The target is a Pseudomonas protein containing a resolvase/invertase-type recombinase catalytic domain: MATYAYSLIGKNPDNNYCQVCDIGKPDQAFVEKGSYGSVPVLKRPKFLEALKVLRKGDTFTISSLSVLSIDPEPRPGEMLATLRTLQATGAYVVFVQEGWALSSSLGKQFLLTLRALAQLENTVRRIRL

The starting design is an antibody Fv: VH: QVQLQESGPGLVKPSETLSLTCTVSGFDVDDGLWHWVRQAPGKGLEWLGVILGNGQTHYNTPFTSRLTISVDTSKNQFSLKLSSVTAADTAVYYCARKFFGILPHWGQGTLVTVSS VL: EIVLTQSPDFQSVTPKEKVTITCRASQSVSSYLHWYQQKPDQSPKLLIKHASESASGIPSRFSGSGSGTDFTLTINSLEAEDAATYYCQQSYYSTLTFGQGTKLEIK

Modelled complex:
């Protein structure tokens, strides 16, 4: 069983390693350039590399939920798709800064909230075209 | 409300193994980031290590050869074993939960004395 | 590995005075710097999170400031119950790191 990490480089280059706080050195870290913050997560090259190596039973540490959001503002439907893709890997996914796992009761409630927001987002977009 | 309580022997002989258990209530042990921190008398706080709900651990470098942290989900507990103890390991031992980068929940602490 | 250095190590202070404690990080920790209070024979208690945000139930006389490498905990109008040891802690890098502590005593 392996440990992997994913993070997005912020605007301050001095904070390049904050993304794996408290979990220790992973077997491999996938670090995205900050310019990919405006790119959907499922289209980010380092995130896709991580998905190729993740196996059931591995640990996948993500520095924060915020690295899975898309600038300039988060899209609930895209985050839901990302988190569902992570669930499908069978890996133990942990949000280090938030301090909980995607499989936790908090993670389950978060996914339900995202589903509701994604449905609302789709309704509003259809009305406005 | 999350509550943490340390338990274990208060006296351990040199060269033996120090063993402590943290009992968690108000939150499932398999959902969090669980830490051990110690404090020698008159000294500062020293982080020992962390365990995830899935049993993955990370230990502070000086302790990697002597420290074992484990989780028992059936009892909602996590535990510490520190082997080959000396008088330098005499300390108050705390269990704590990390949440949003901080340690908002601490046990009351338990003093472990290493003495003949 | 990151080091947090607090100043002063010890200070004897008079009630009602303003007290300032500093924490300097060997590398930038952005705003991920937190303060704890530990009274004798008690576990640490969170005071300030993310440099300047008060934790729940903390008296308003406690405030925090700073970013990057230099951080300050301020106690306005010190009370006798504030005699304790204060620790900074960073959550920016791997492994939890605490400052060495600052002990406040009441004159």
């Amino acid at each position: 069983m392996a440990t992997y990490a994913y993070s997005l480089i912020g605007k301050n280059p001095d904070n390049n390693y904050c993304q794996v706080c408290d979990i220790g050195k992973p077997d491999q870290a996938f670090v995205e350039k900050g310019s990919y913050g405006s790119v959907p997560v499922l289209k980010r090259p380092k995130f896709l590399e991580a998905l190729k190596v993740l196996r059931k039973g591995d640990t996948f540490t993500i520095s924060s939920l915020s690295v899975l959001s898309i600038d300039p503002e988060p899209r609930p439907g895209e985050m839901l798709a990302t988190l569902r893709t992570l669930q499908a890997t069978g890996a133990y996914v942990v949000f280090v800064q938030e301090g909980w796992a995607l499989s936790s009761s908090l993670g389950k409630q978060f996914l339900l909230t995202l589903r509701a927001l994604a449905q609302l987002e789709n309704t509003v977009r259809r009305i406005r075209l | 409300q999350v509550q943490l309580q340390e338990s274990g022997p208060g006296l351990v002989k040199p060269s033996e193994t120090l063993s402590l258990t943290c009992t968690v209530s108000g939150f499932d042990v398999d959902d969090g980031l669980w830490h051990w921190v110690r404090q020698a008398p008159g000294k500062g706080l020293e982080w020992l290590g962390v365990i995830l709900g899935n049993g993955q651990t990370h230990y502070n470098t000086p302790f990697t050869s002597r420290l074992t942290i484990s989780v028992d989900t059936s009892k909602n507990q996590f535990s510490l074993k520190l082997s080959s103890v000396t008088a330098a390991d005499t300390a108050v031992y705390y269990c704590a939960r990390k949440f949003f980068g901080i340690l908002p929940h601490w046990g009351q602490g338990t003093l472990v004395t290493v003495s003949s | 590995e990151i080091v947090l250095t607090q100043s002063p190590d010890f200070q004897s202070v008079t009630p009602k005075e303003k007290v300032t404690i500093t924490c300097r990080a060997s590398q930038s920790v952005s705003s991920y710097l937190h303060w704890y209070q530990q009274k004798p024979d008690q576990s640490p208690k969170l005071l300030i999170k993310h440099a300047s945000e008060s934790a729940s139930g903390i008296p308003s006389r406690f405030s925090g400031s700073g970013s990057g490498t230099d951080f300050t905990l301020t106690i306005n109008s010190l009370e006798a119950e504030d005699a304790a040891t204060y620790y900074c802690q960073q959550s920016y890098y791997s492994t939890l790191t605490f400052g060495q502590g600052t002990k406040l005593e009441i004159k």

Antibody residues carry VH or VL and are numbered sequentially along each chain; unprefixed residues belong to the target. Nothing here rests on a binding measurement, and every structure and effect is a prediction.

The site spans strand residues T3, T59 and Y92, the stretch from Q97 to L106, and another from N15 to G24. CDR-H2 covers the strands and I23, CDR-H1 reaches Y92, G99 and S104, and CDR-H3 pairs its backbone with Q97 and E98. CDR-L3 meets N15, C21 and Q97. Each mutant is compared with the baseline, the best design up to that point.

VH G101N is expected to enhance affinity and becomes the baseline. The CDR-H3 glycine offers only a backbone hydrogen bond to Q97, which asparagine keeps while resting its side chain against the same residue. VL Y32 also gains a hydrogen bond to Q97, though VL Y92 loses one to N15. Fuller enclosure of Q97 probably accounts for the gain.

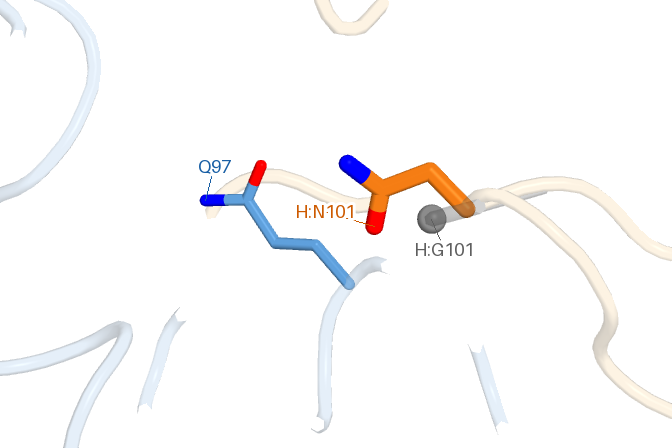
VH G101N beside Q97, with the old side chain in gray, the new one in orange and the target in blue. Here and below, any dashes link polar atoms that lie close in one sampled model; the discussion ignores those that don't recur across predictions.

VL S31K is predicted to be neutral, so the baseline stands. In CDR-L1, serine and lysine alike only graze D14, and the added positive charge forms no salt bridge. A new contact between VL Y92 and C18 brings no evident benefit.

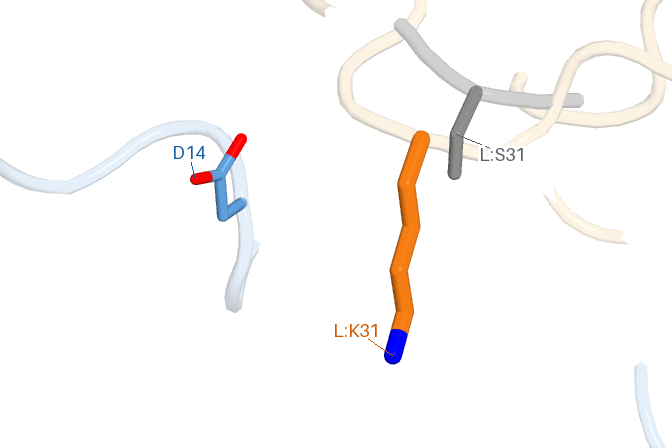
VL S31K near D14.

For VH L52N, the predicted effect is strongly negative. This CDR-H2 leucine lies against I23 and Y92, and the mutant cannot be placed reliably on the target. Asparagine is similar in size but polar, and probably a poor match for that hydrophobic patch.

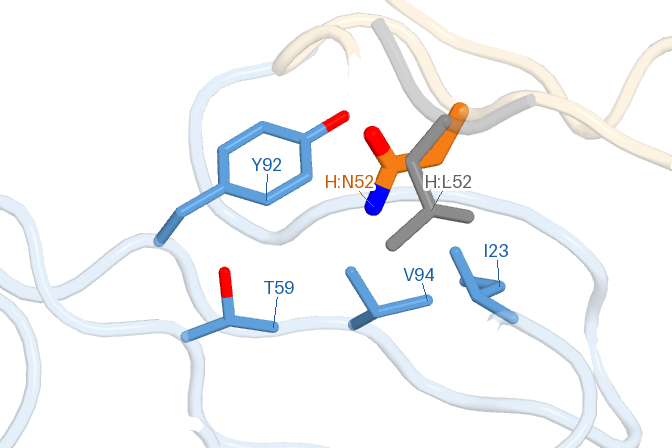
VH L52N with I23, T59, Y92 and V94.

VH K98Y leaves predicted affinity about the same and is not adopted. The CDR-H3 lysine's salt bridge with D22 gives way to tyrosine packing against G99, and VL S94 loses its contact with D22. The ring's contribution may roughly offset these losses.

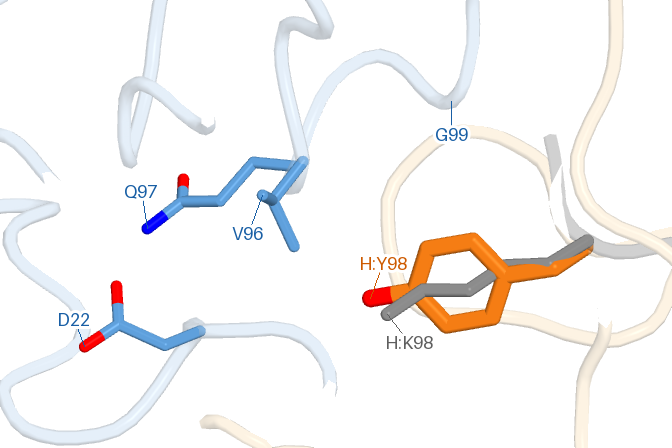
VH K98Y with D22, V96, Q97 and G99.

VH D31I + VL S30V gives a large predicted loss. In the baseline, the CDR-H1 aspartate rests against S104 and the CDR-L1 serine hydrogen-bonds to D14; the mutant has no dependable binding geometry. Both mutations put hydrophobic groups beside polar residues, and either could be responsible.

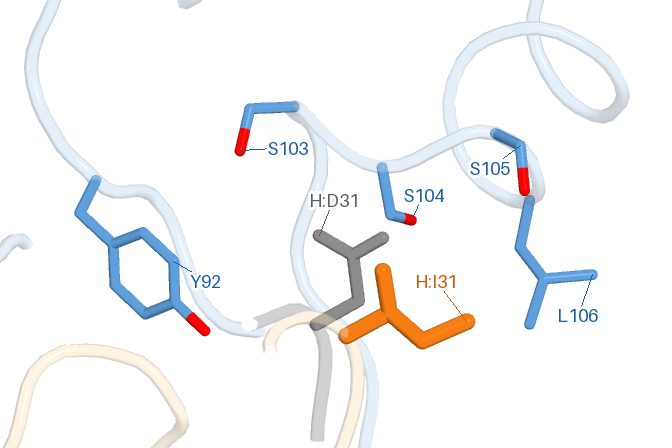
VH D31I with Y92, S103, S104, S105 and L106.

VH D31R + VL S94N is expected to reduce affinity sharply. The original residues contact S104 and, from CDR-L3, D22 respectively, but where their replacements sit is uncertain. A long, positive arginine may fit poorly by the serine-rich segment, although its effect cannot be separated from that of the VL mutation.

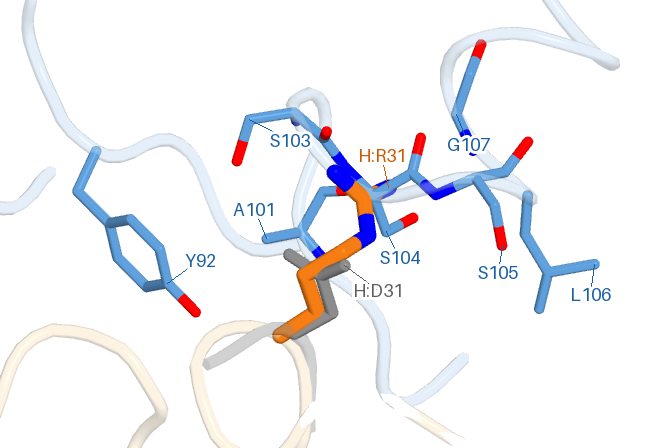
VH D31R, overlaid on the baseline's pose, with Y92, A101 and S103 through G107.

VH N54I + VH F99W is predicted to be deleterious. In CDR-H2, isoleucine stays against Y92 but cannot reproduce asparagine's hydrogen bond to T59. In CDR-H3, tryptophan touches W100 and L106 just as phenylalanine does. Elsewhere, VH L52 gains contact with V94 and VH K98 loses its salt bridge. The lost polar contacts are a plausible cause, but neither mutation is tested alone.

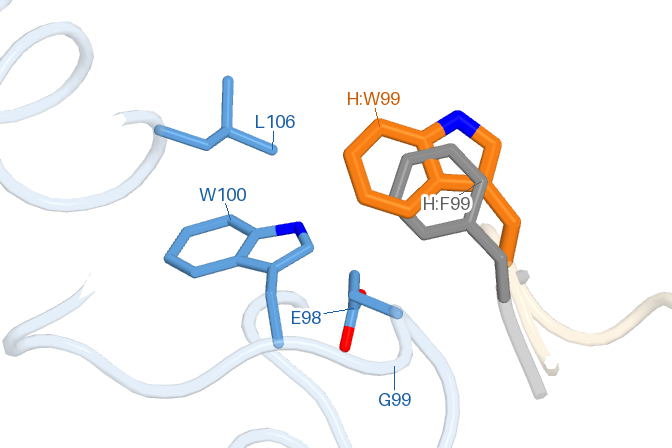
VH F99W with E98, G99, W100 and L106.

A large predicted loss follows from VH L33E. The CDR-H1 leucine sits against G99, and no convincing complex emerges with glutamate. Burying a carboxylate against this uncharged surface would likely cost hydration with little in return.

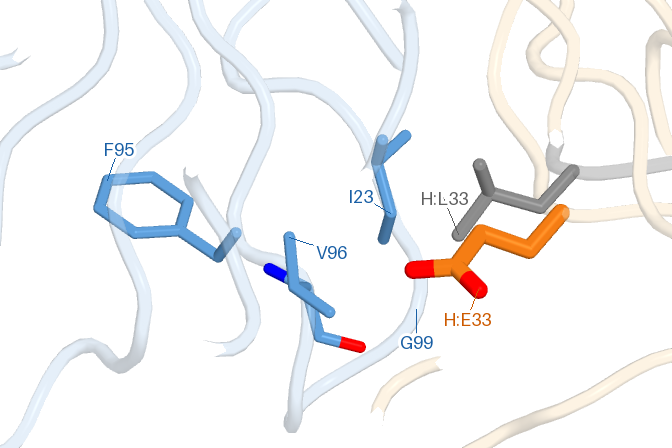
VH L33E with I23, F95, V96 and G99.

VH Q56P is expected to enhance affinity greatly and joins VH G101N in the baseline. Proline gives up glutamine's hydrogen bond to T3 but keeps the packing against T59. Its CDR-H2 neighbor VH T57 gains a backbone hydrogen bond with G24, VH H58 shifts contact from G24 to D22, and VH N101 adds a hydrogen bond to Q97. Meanwhile, D22 loses its salt bridge with VH K98 and its contact with VL S94. Proline restricts the backbone, so it may hold the loop in a shape suited to pairing with G24.

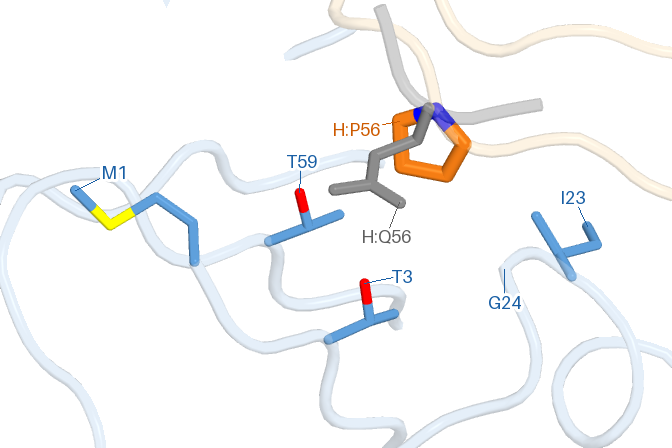
VH Q56P with M1, T3, I23, G24 and T59.

VH G53R is predicted to be strongly deleterious. Neither residue at this CDR-H2 position does more than brush Y92, and the changes appear in CDR-H1. VH D30 loses its backbone hydrogen bond to Y92, VH D31 trades its baseline bonds with A101 and S103 for bonds to S104 and S105, and VH G32 pairs with the G99 backbone. Accommodating arginine seems to displace the neighboring loop, at a cost the new bonds do not repay.

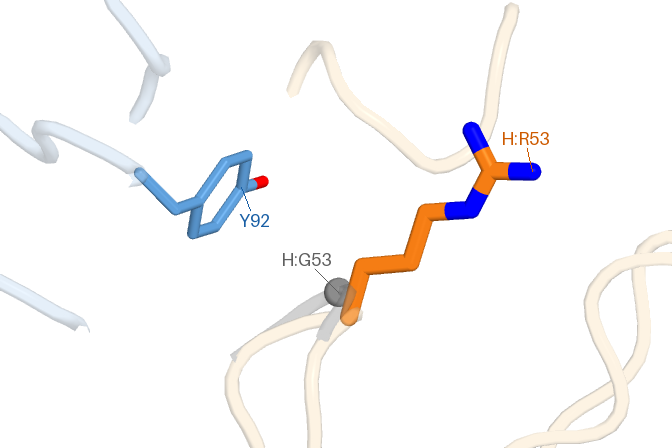
VH G53R beside Y92.

The predicted effect of VH N101H is strongly negative. Asparagine engages Q97 through backbone pairing, further hydrogen bonding and packing, whereas the histidine mutant has no well-defined placement. Since glycine is also accommodated here, the ring may simply be too bulky.

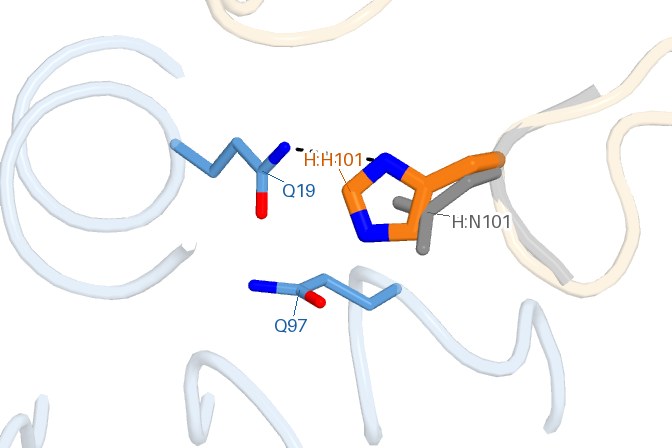
VH N101H with Q19 and Q97.

VH D31Q + VH L52W is expected to reduce affinity. Glutamine preserves aspartate's contacts with A101, S103 and S104, adding packing against S103 and a hydrogen bond to the S104 backbone. Tryptophan keeps leucine's contact with V94 but leaves I23 for T61, and VH H58 comes away from D22 and I23. This pattern suggests crowding by the tryptophan, though the paired mutations leave the cause open.

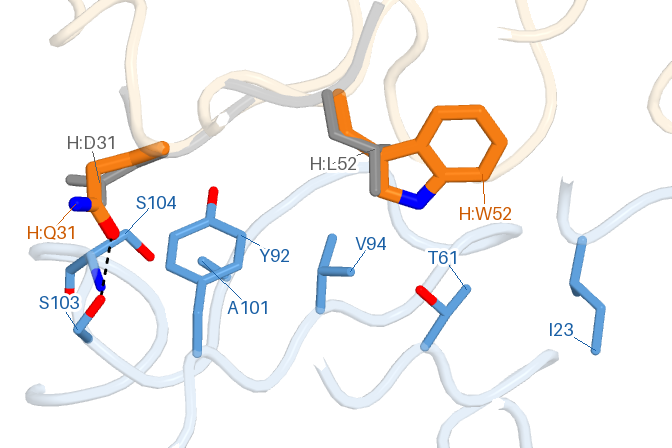
VH D31Q + VH L52W with I23, T61, Y92, V94, A101, S103 and S104.

VH G32I + VL S28N brings a large predicted loss. The CDR-H1 glycine only skims Y92 and G99, while isoleucine presses against G99 and W100. The CDR-L1 position goes from no stable contact to a marginal one with D14. VH H58 moves from D22 to G24, and the hydrogen bonds from VH D31 to S103 and VH T57 to G24 disappear. The isoleucine's bulk may unseat VH, but a VL contribution cannot be excluded.

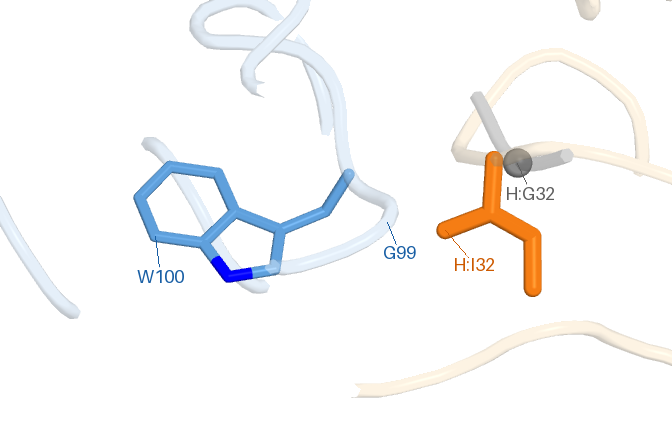
VH G32I with G99 and W100.

VH K98Y + VL Y32T is predicted to be beneficial, and both mutations are kept. In this baseline the lysine has no salt bridge and only faint contact with V96, Q97 and G99; tyrosine instead lies against Q97. In CDR-L1, threonine gives up the old tyrosine's packing and hydrogen bond with Q97 and bonds to D14. VL S30 and VL Y92 gain contact with P13, the latter also bonding to its backbone, while VH N101 loses a hydrogen bond to Q97.

VH K98Y alone is predicted neutral on the earlier baseline. It may do better with no salt bridge to lose or with room freed beside Q97, or VL Y32T may supply the gain. These mutants cannot distinguish the explanations.

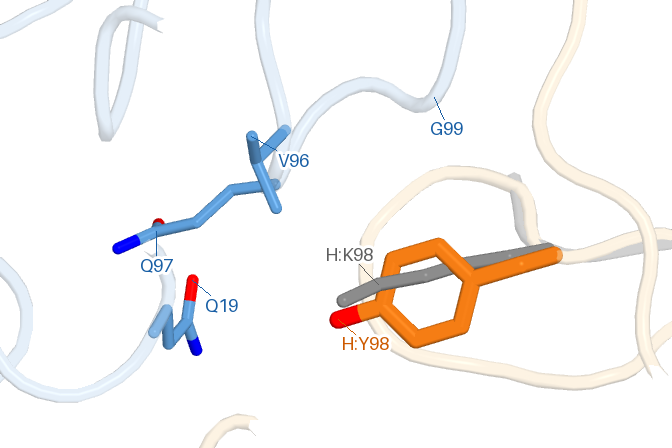
VH K98Y with Q19, V96, Q97 and G99.

The best design overall is VH Q56P + VH K98Y + VH G101N + VL Y32T, with a confidently modelled interface and a large predicted gain over the start: VH: QVQLQESGPGLVKPSETLSLTCTVSGFDVDDGLWHWVRQAPGKGLEWLGVILGNGPTHYNTPFTSRLTISVDTSKNQFSLKLSSVTAADTAVYYCARYFFNILPHWGQGTLVTVSS VL: EIVLTQSPDFQSVTPKEKVTITCRASQSVSSTLHWYQQKPDQSPKLLIKHASESASGIPSRFSGSGSGTDFTLTINSLEAEDAATYYCQQSYYSTLTFGQGTKLEIK

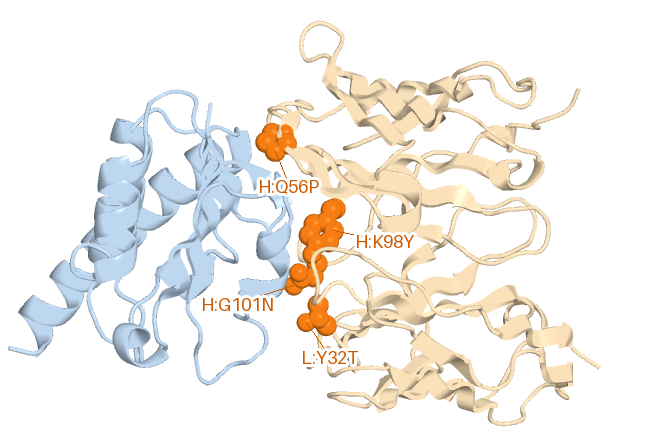
The final complex, with the target pale blue, the antibody pale orange and side chains that differ from the start as orange spheres.

The predictions favor a binder that pairs with this target's exposed backbone: VH F100 and VH N101 along Q97 and E98, VH D31 at A101, and VH T57 at G24, apparently helped by VH P56. They favor medium-sized hydrophobic side chains at VH L33, against V96 and G99, and at VH L52, against I23 and V94. Around Q97, the preferred arrangement combines the compact amide of VH N101 with the ring of VH Y98, while the small, polar VL T32 joins VL S30 and VL S31 in bonding to D14.

Less direct evidence, from paired mutations, supports keeping a polar residue at VH 31, a hydrogen-bond partner for T59 at VH 54, and phenylalanine at VH 99 against W100 and L106. The predictions argue against polar or charged replacements for VH L33 and VH L52, a ring at VH 101, and bulk at VH G53, and probably against larger side chains at VH G32 and VH L52 as well.